# Reworking a Helical Minibinder Against a DUF4325 Protein

The target is a DUF4325 domain-containing protein from Sphingobacteriaceae.

Target sequence: MDLMISQVIDGNTAIAPSKGESVHEKIKQALIDQETVILDFTGMELMTTAFLNSAIGQLYAEFSTELLRDKLKIKWISQSDAVLLKKVTDTAKIYFANPADFEGNINERING

Starting binder, a 94-residue minibinder: DDDDDDDDDDYIEFFIRFTMGSLYRQLLRLAATEEEREAVESLMSRAIRKARAYARKKKLTRKDAWREIFRFLSSDPDFNELSRLLVELLRRRR

Nobody has measured how tightly any of these proteins bind; the structures and the binding outcomes below are all computed predictions.

## Helices 3 and 4 beside Tyr95 and Pro17

The first design made two swaps in the starting binder, R62P/F79W. Together they were predicted to be damaging, so the starting binder remained the baseline. Binder Arg62, on helix 3, had made a backbone hydrogen bond to target Tyr95 and packed against Tyr95 and Pro99. Binder Phe79, on helix 4, had rested on target Pro17. The model gave no reliable placement for either new residue. Proline generally fits poorly inside a helix, which may have contributed, but the pair cannot show which swap did the harm.

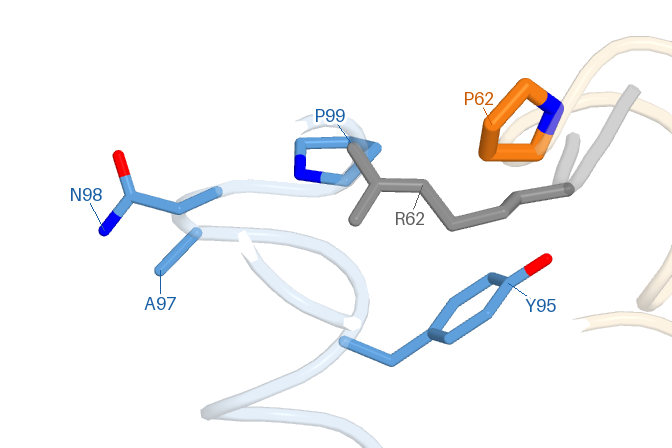
Close-up of R62P, with the old side chain in gray, the new one in orange and target residues Tyr95, Ala97, Asn98 and Pro99 in blue. Each close-up shows one of several predicted models, with close polar atoms joined by dashes; a bond that most other predictions lack is treated as absent in the text.

The next design carried W66F/L90H, on helices 3 and 4. Computed binding went up, and both swaps joined the baseline. Binder Trp66 had packed against target Asn53, Gly57, Gln58, Ala92, Tyr95 and Phe96; Phe66 kept all of these except Ala92. His90 still packed on target Leu46, as Leu90 had. A smaller aromatic ring apparently sufficed at position 66, though the gain belongs to the pair and cannot be divided between them.

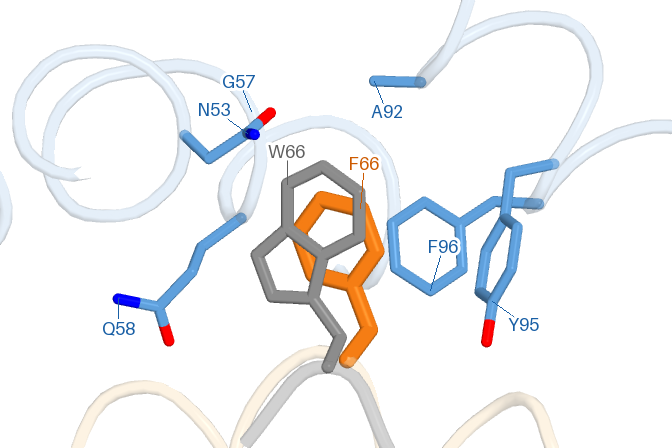
Close-up of W66F beside target residues Asn53, Gly57, Gln58, Ala92, Tyr95 and Phe96.

## Helix 2, and helix 1 near Met47

Y54W, on helix 2, was tried alone. It was predicted to be tolerated, with no real change, and was not carried forward. Neither Tyr54 nor Trp54 held a steady contact with the target, so a neutral result is unsurprising. The model also showed binder His90 hydrogen bonding to target Glu45, but this brought no predicted gain.

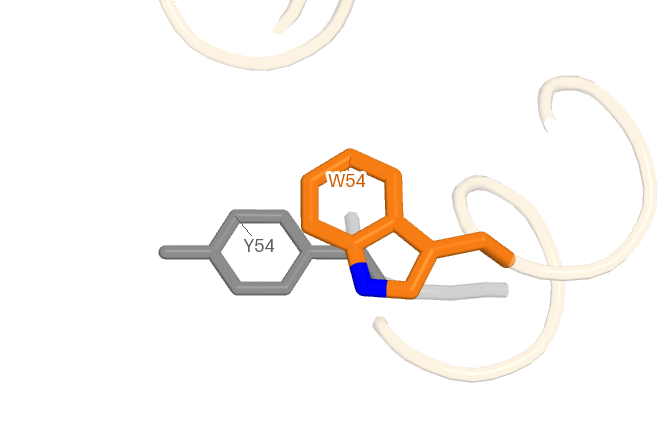
Close-up of Y54W, where no target residue lies close enough to be drawn.

Q26E/S83K came next, on helices 1 and 4. The pair was computed to be strongly unfavorable, and the baseline stayed as it was. Binder Gln26 had used its side chain to hydrogen bond to the backbone of target Met47, while Ser83 had only grazed target Ile15. Neither replacement was placed with confidence. Glutamate brings a negative charge where a neutral amide had been, which may have upset the bond to Met47. Lys83 changed at the same time, however, so the blame cannot be assigned.

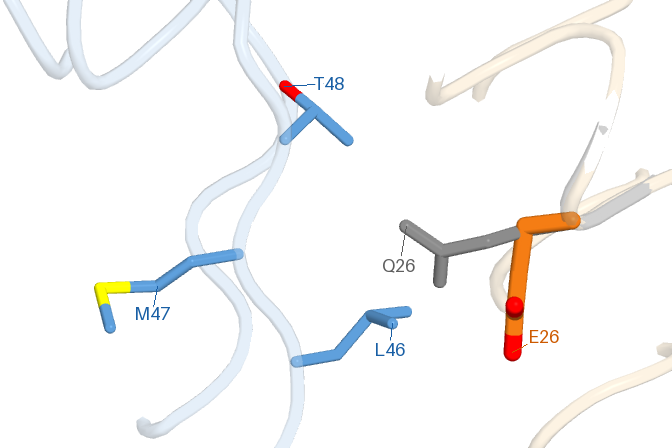
Close-up of Q26E near target residues Leu46, Met47 and Thr48.

## Helix 3 along Tyr95, Phe96 and Asn53

R62V/F79N returned to two earlier positions. The pair was predicted to be tolerated, about level with the baseline, and was set aside. Val62 kept the backbone hydrogen bond to target Tyr95 and packed on Pro99 and Glu103, but no longer on Tyr95 itself. Asn79 lost the contacts Phe79 had made with target Pro17 and Ala50. Elsewhere, binder Phe15 gained packing on target Phe102, while Thr19 lost its backbone hydrogen bond to Thr49. These gains and losses may have roughly cancelled out.

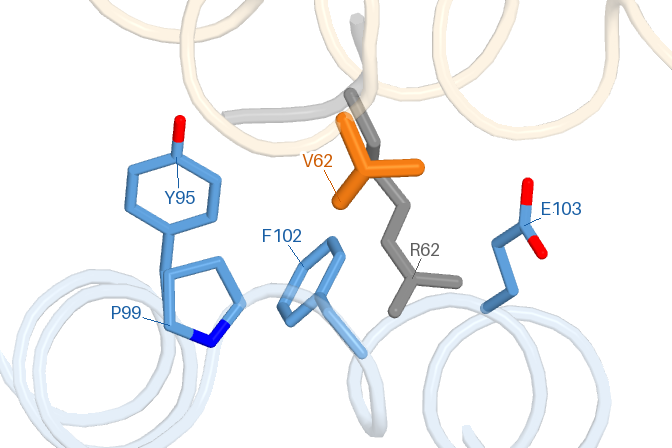
Close-up of R62V, the old binder laid onto the new pose, with target residues Tyr95, Pro99, Phe102 and Glu103.

K59R/F66L combined a loop swap with another change on helix 3. Computed binding rose, and both swaps entered the baseline. Residue 59 had no steady target contact as either lysine or arginine. Leu66 packed on target Tyr95 and Phe96 but gave up Asn53, Gly57 and Gln58. The contacts therefore do not explain the improvement, and the pair leaves its source open.

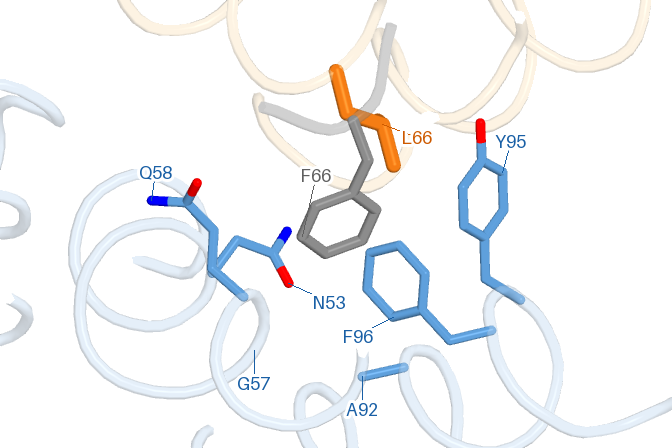
Close-up of F66L near target residues Asn53, Gly57, Gln58, Ala92, Tyr95 and Phe96.

F70H, one turn further along helix 3, was a single swap. It was predicted to be advantageous and became part of the baseline. Phe70 had packed against target Pro17, Asn53, Ser54 and Gln58; His70 kept the first three and lost Gln58. One inference is that a ring with some polarity suits a patch containing polar Asn53 and Ser54 better than a purely hydrophobic one.

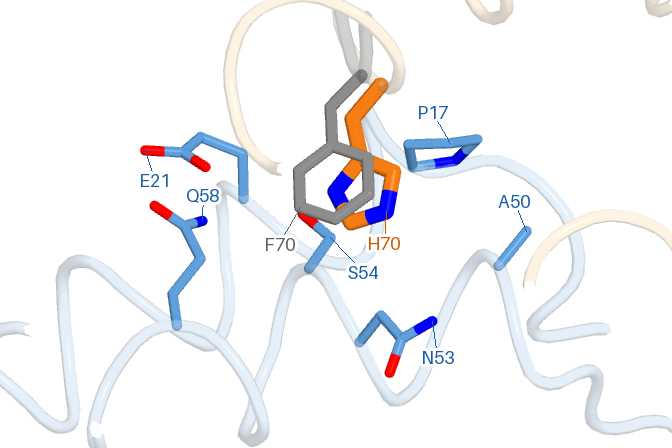
Close-up of F70H among target residues Pro17, Glu21, Ala50, Asn53, Ser54 and Gln58.

## Helix 4 beside Ile15 and Lys19

S83E changed one residue on helix 4. The swap was computed to be favorable and was kept. Ser83 had made only marginal contact with target Ile15, whereas Glu83 packed on Ile15 and formed a salt bridge with target Lys19. The attraction between opposite charges is the likeliest reason for the gain.

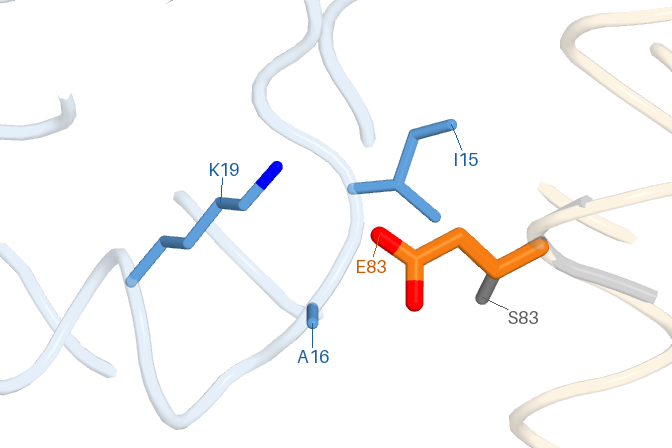
Close-up of S83E with target residues Ile15, Ala16 and Lys19.

## Helices 1 and 3 around Asn53 and Tyr95

L66F put phenylalanine back at position 66 of the current baseline. Computed binding stayed about the same, so Leu66 was retained for the moment. In this baseline Leu66 had packed on target Gln58 and Phe96; Phe66 reached Asn53, Gly57, Gln58, Tyr95 and Phe96. More contacts did not bring a better prediction here, and the model does not show why.

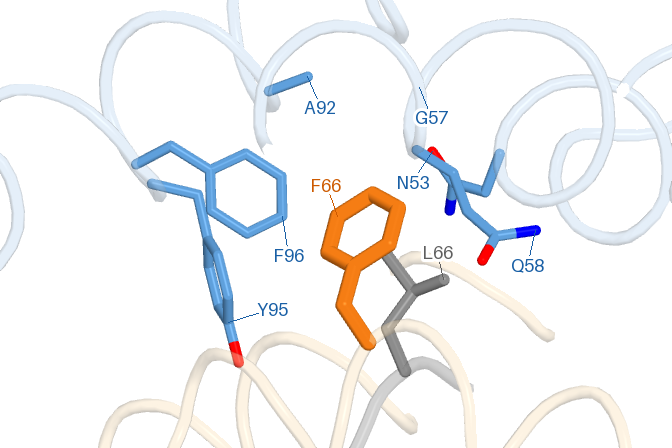
Close-up of L66F near target residues Asn53, Gly57, Gln58, Ala92, Tyr95 and Phe96.

F15L/L66F paired that same swap with one on helix 1. Together they were predicted to be advantageous, and both were carried forward. Phe15 had hardly met target Asn53 and Tyr95, while Leu15 packed on Tyr95. Phe66 made the same broad set of contacts as before, and binder His70 gained a hydrogen bond to target Asn53. Since L66F alone had been neutral, the improvement appeared only with F15L present. Whether F15L would help without Phe66 was not tested.

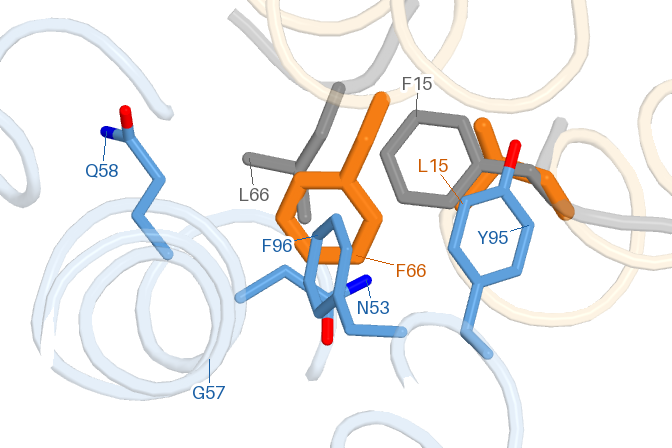
Close-up of F15L and L66F with target residues Asn53, Gly57, Gln58, Tyr95 and Phe96.

T19M altered helix 1 where it runs close to the target. Computed binding went down sharply, and the baseline kept Thr19. Thr19 had made backbone hydrogen bonds to target Thr49 and Ala50, packed on Ala50, and hydrogen bonded to Asn53. Met19 kept the backbone bonds but lost the other two interactions, and His70 lost its own hydrogen bond to Asn53. The longer methionine side chain may simply be too large for this spot.

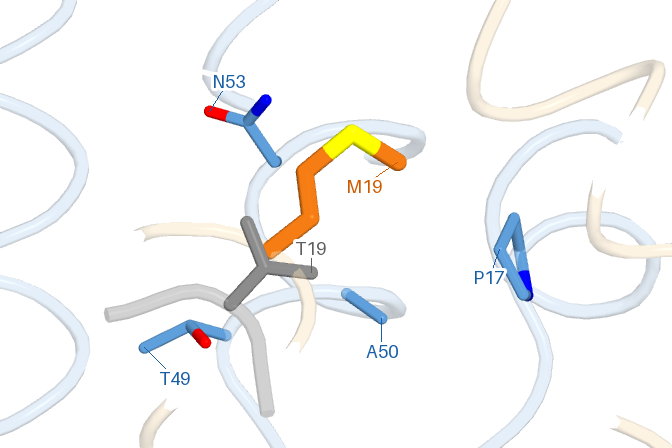
Close-up of T19M with target residues Pro17, Thr49, Ala50 and Asn53.

T19M/K63E kept methionine at position 19 and added a charge reversal on helix 3. The pair was predicted to be strongly damaging and was rejected. Met19 again lost the packing on target Ala50 and the hydrogen bond to Asn53. Lys63 had packed on target Asp101 and formed a salt bridge with it, whereas Glu63 had no steady contact. T19M had done similar harm alone, so it probably accounts for much of this result; what K63E added cannot be read from the pair.

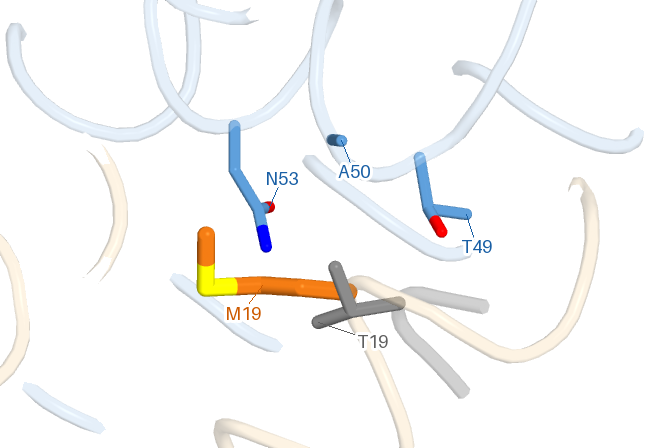
Close-up of T19M from the design that also carried K63E, with target residues Thr49, Ala50 and Asn53.

T19A/K63E placed alanine at position 19 instead. This pair was computed to be neutral, and the baseline was unchanged. Ala19 retained the backbone hydrogen bonds to target Thr49 and Ala50 but, like methionine, lost the packing on Ala50 and the bond to Asn53. Those losses alone therefore seem a poor explanation for the methionine results, and side-chain size remains the better inference.

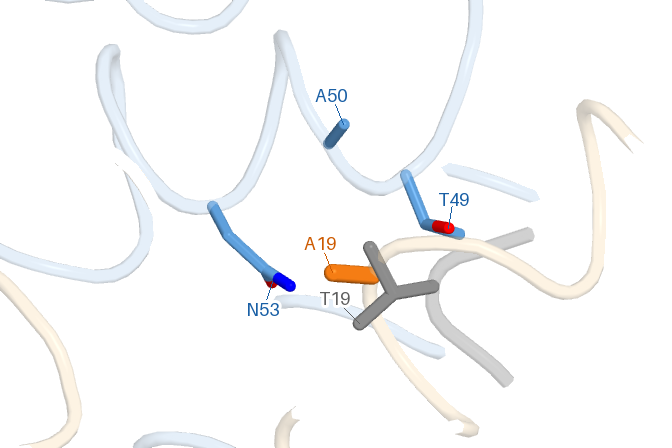
Close-up of T19A near target residues Thr49, Ala50 and Asn53.

## Helix 3's outer face and the C-terminal end

R67K kept a positive charge on helix 3. It was predicted to be tolerated, with no gain to justify keeping it. Arginine and lysine alike made only a glancing contact with target Gln58, which fits the flat result.

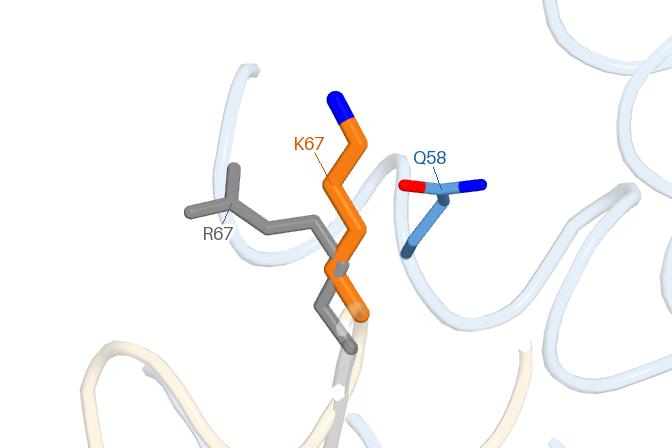
Close-up of R67K beside target residue Gln58.

K63E was then tested by itself. Computed binding held steady, and Lys63 stayed in the baseline. Glu63 lost both the packing on target Asp101 and the salt bridge with it. That salt bridge apparently contributed little to the prediction, perhaps because charged groups at a surface are also well served by water.

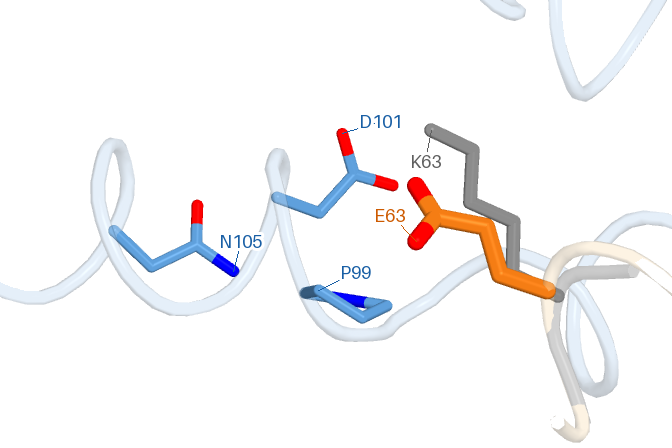
Close-up of K63E with target residues Pro99, Asp101 and Asn105.

F79Y/R94Q changed helix 4 and the loop after it. The pair was computed to be neither favorable nor unfavorable, and neither swap was adopted. Phe79 had packed on target Ala16, Pro17 and Ala50. Tyr79 packed on Ile15 and Pro17, and its side chain hydrogen bonded to the Ile15 backbone. Gln94, being uncharged, lost Arg94's salt bridge with target Glu45. The new bond may have offset the lost contacts, but the pair cannot settle that.

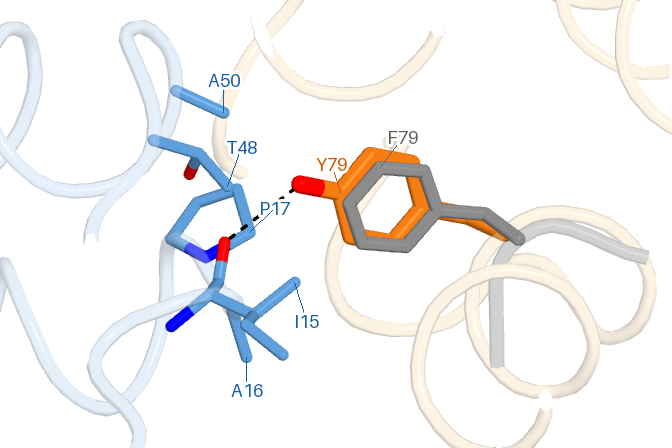
Close-up of F79Y near target residues Ile15, Ala16, Pro17, Thr48 and Ala50.

The best design overall was the one that introduced F15L/L66F. Relative to the starting binder it carried F15L, K59R, W66F, F70H, S83E and L90H, and its computed binding was far better.

Final binder sequence: DDDDDDDDDDYIEFLIRFTMGSLYRQLLRLAATEEEREAVESLMSRAIRKARAYARKKRLTRKDAFREIHRFLSSDPDFNELERLLVELHRRRR

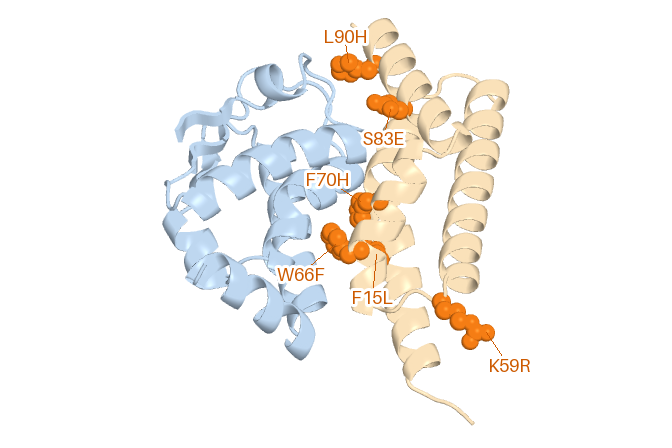
The whole final complex, with the target in pale blue, the binder in pale orange and the side chains that differ from the start shown as orange spheres.

## What this target wants from a binder

In the final model, helices 1, 3 and 4 carried the interface. On helix 1, Phe18 packed among target Thr49, Asn53, Lys87, Val88 and Thr91, though it was never varied. The predictions favored a small residue at position 19: threonine served well, alanine was tolerated alongside K63E, and methionine was strongly damaging. Leucine at 15 was favored together with Phe66.

On helix 3, position 66 wanted a hydrophobic side chain facing target Tyr95 and Phe96. Phenylalanine and leucine were interchangeable when compared directly, and the early gain from replacing tryptophan came with L90H. Position 70 favored histidine over phenylalanine, one of the clearest lessons because the swap was tested alone. Valine at 62 was tolerated in a pair, while proline appeared only in a damaging one and is best avoided there.

On helix 4, position 83 favored a negative side chain that could meet target Lys19; lysine there featured in a strongly damaging pair, though Q26E may have been responsible. Position 79 tolerated tyrosine and asparagine in pairs, so the need for phenylalanine looks loose.

Finally, contact counts deserve caution. Losing the salt bridge to target Asp101 cost nothing in the predictions, and broader packing at position 66 gained nothing by itself. The predictions favor matching size and charge to the local surface over simply adding contacts.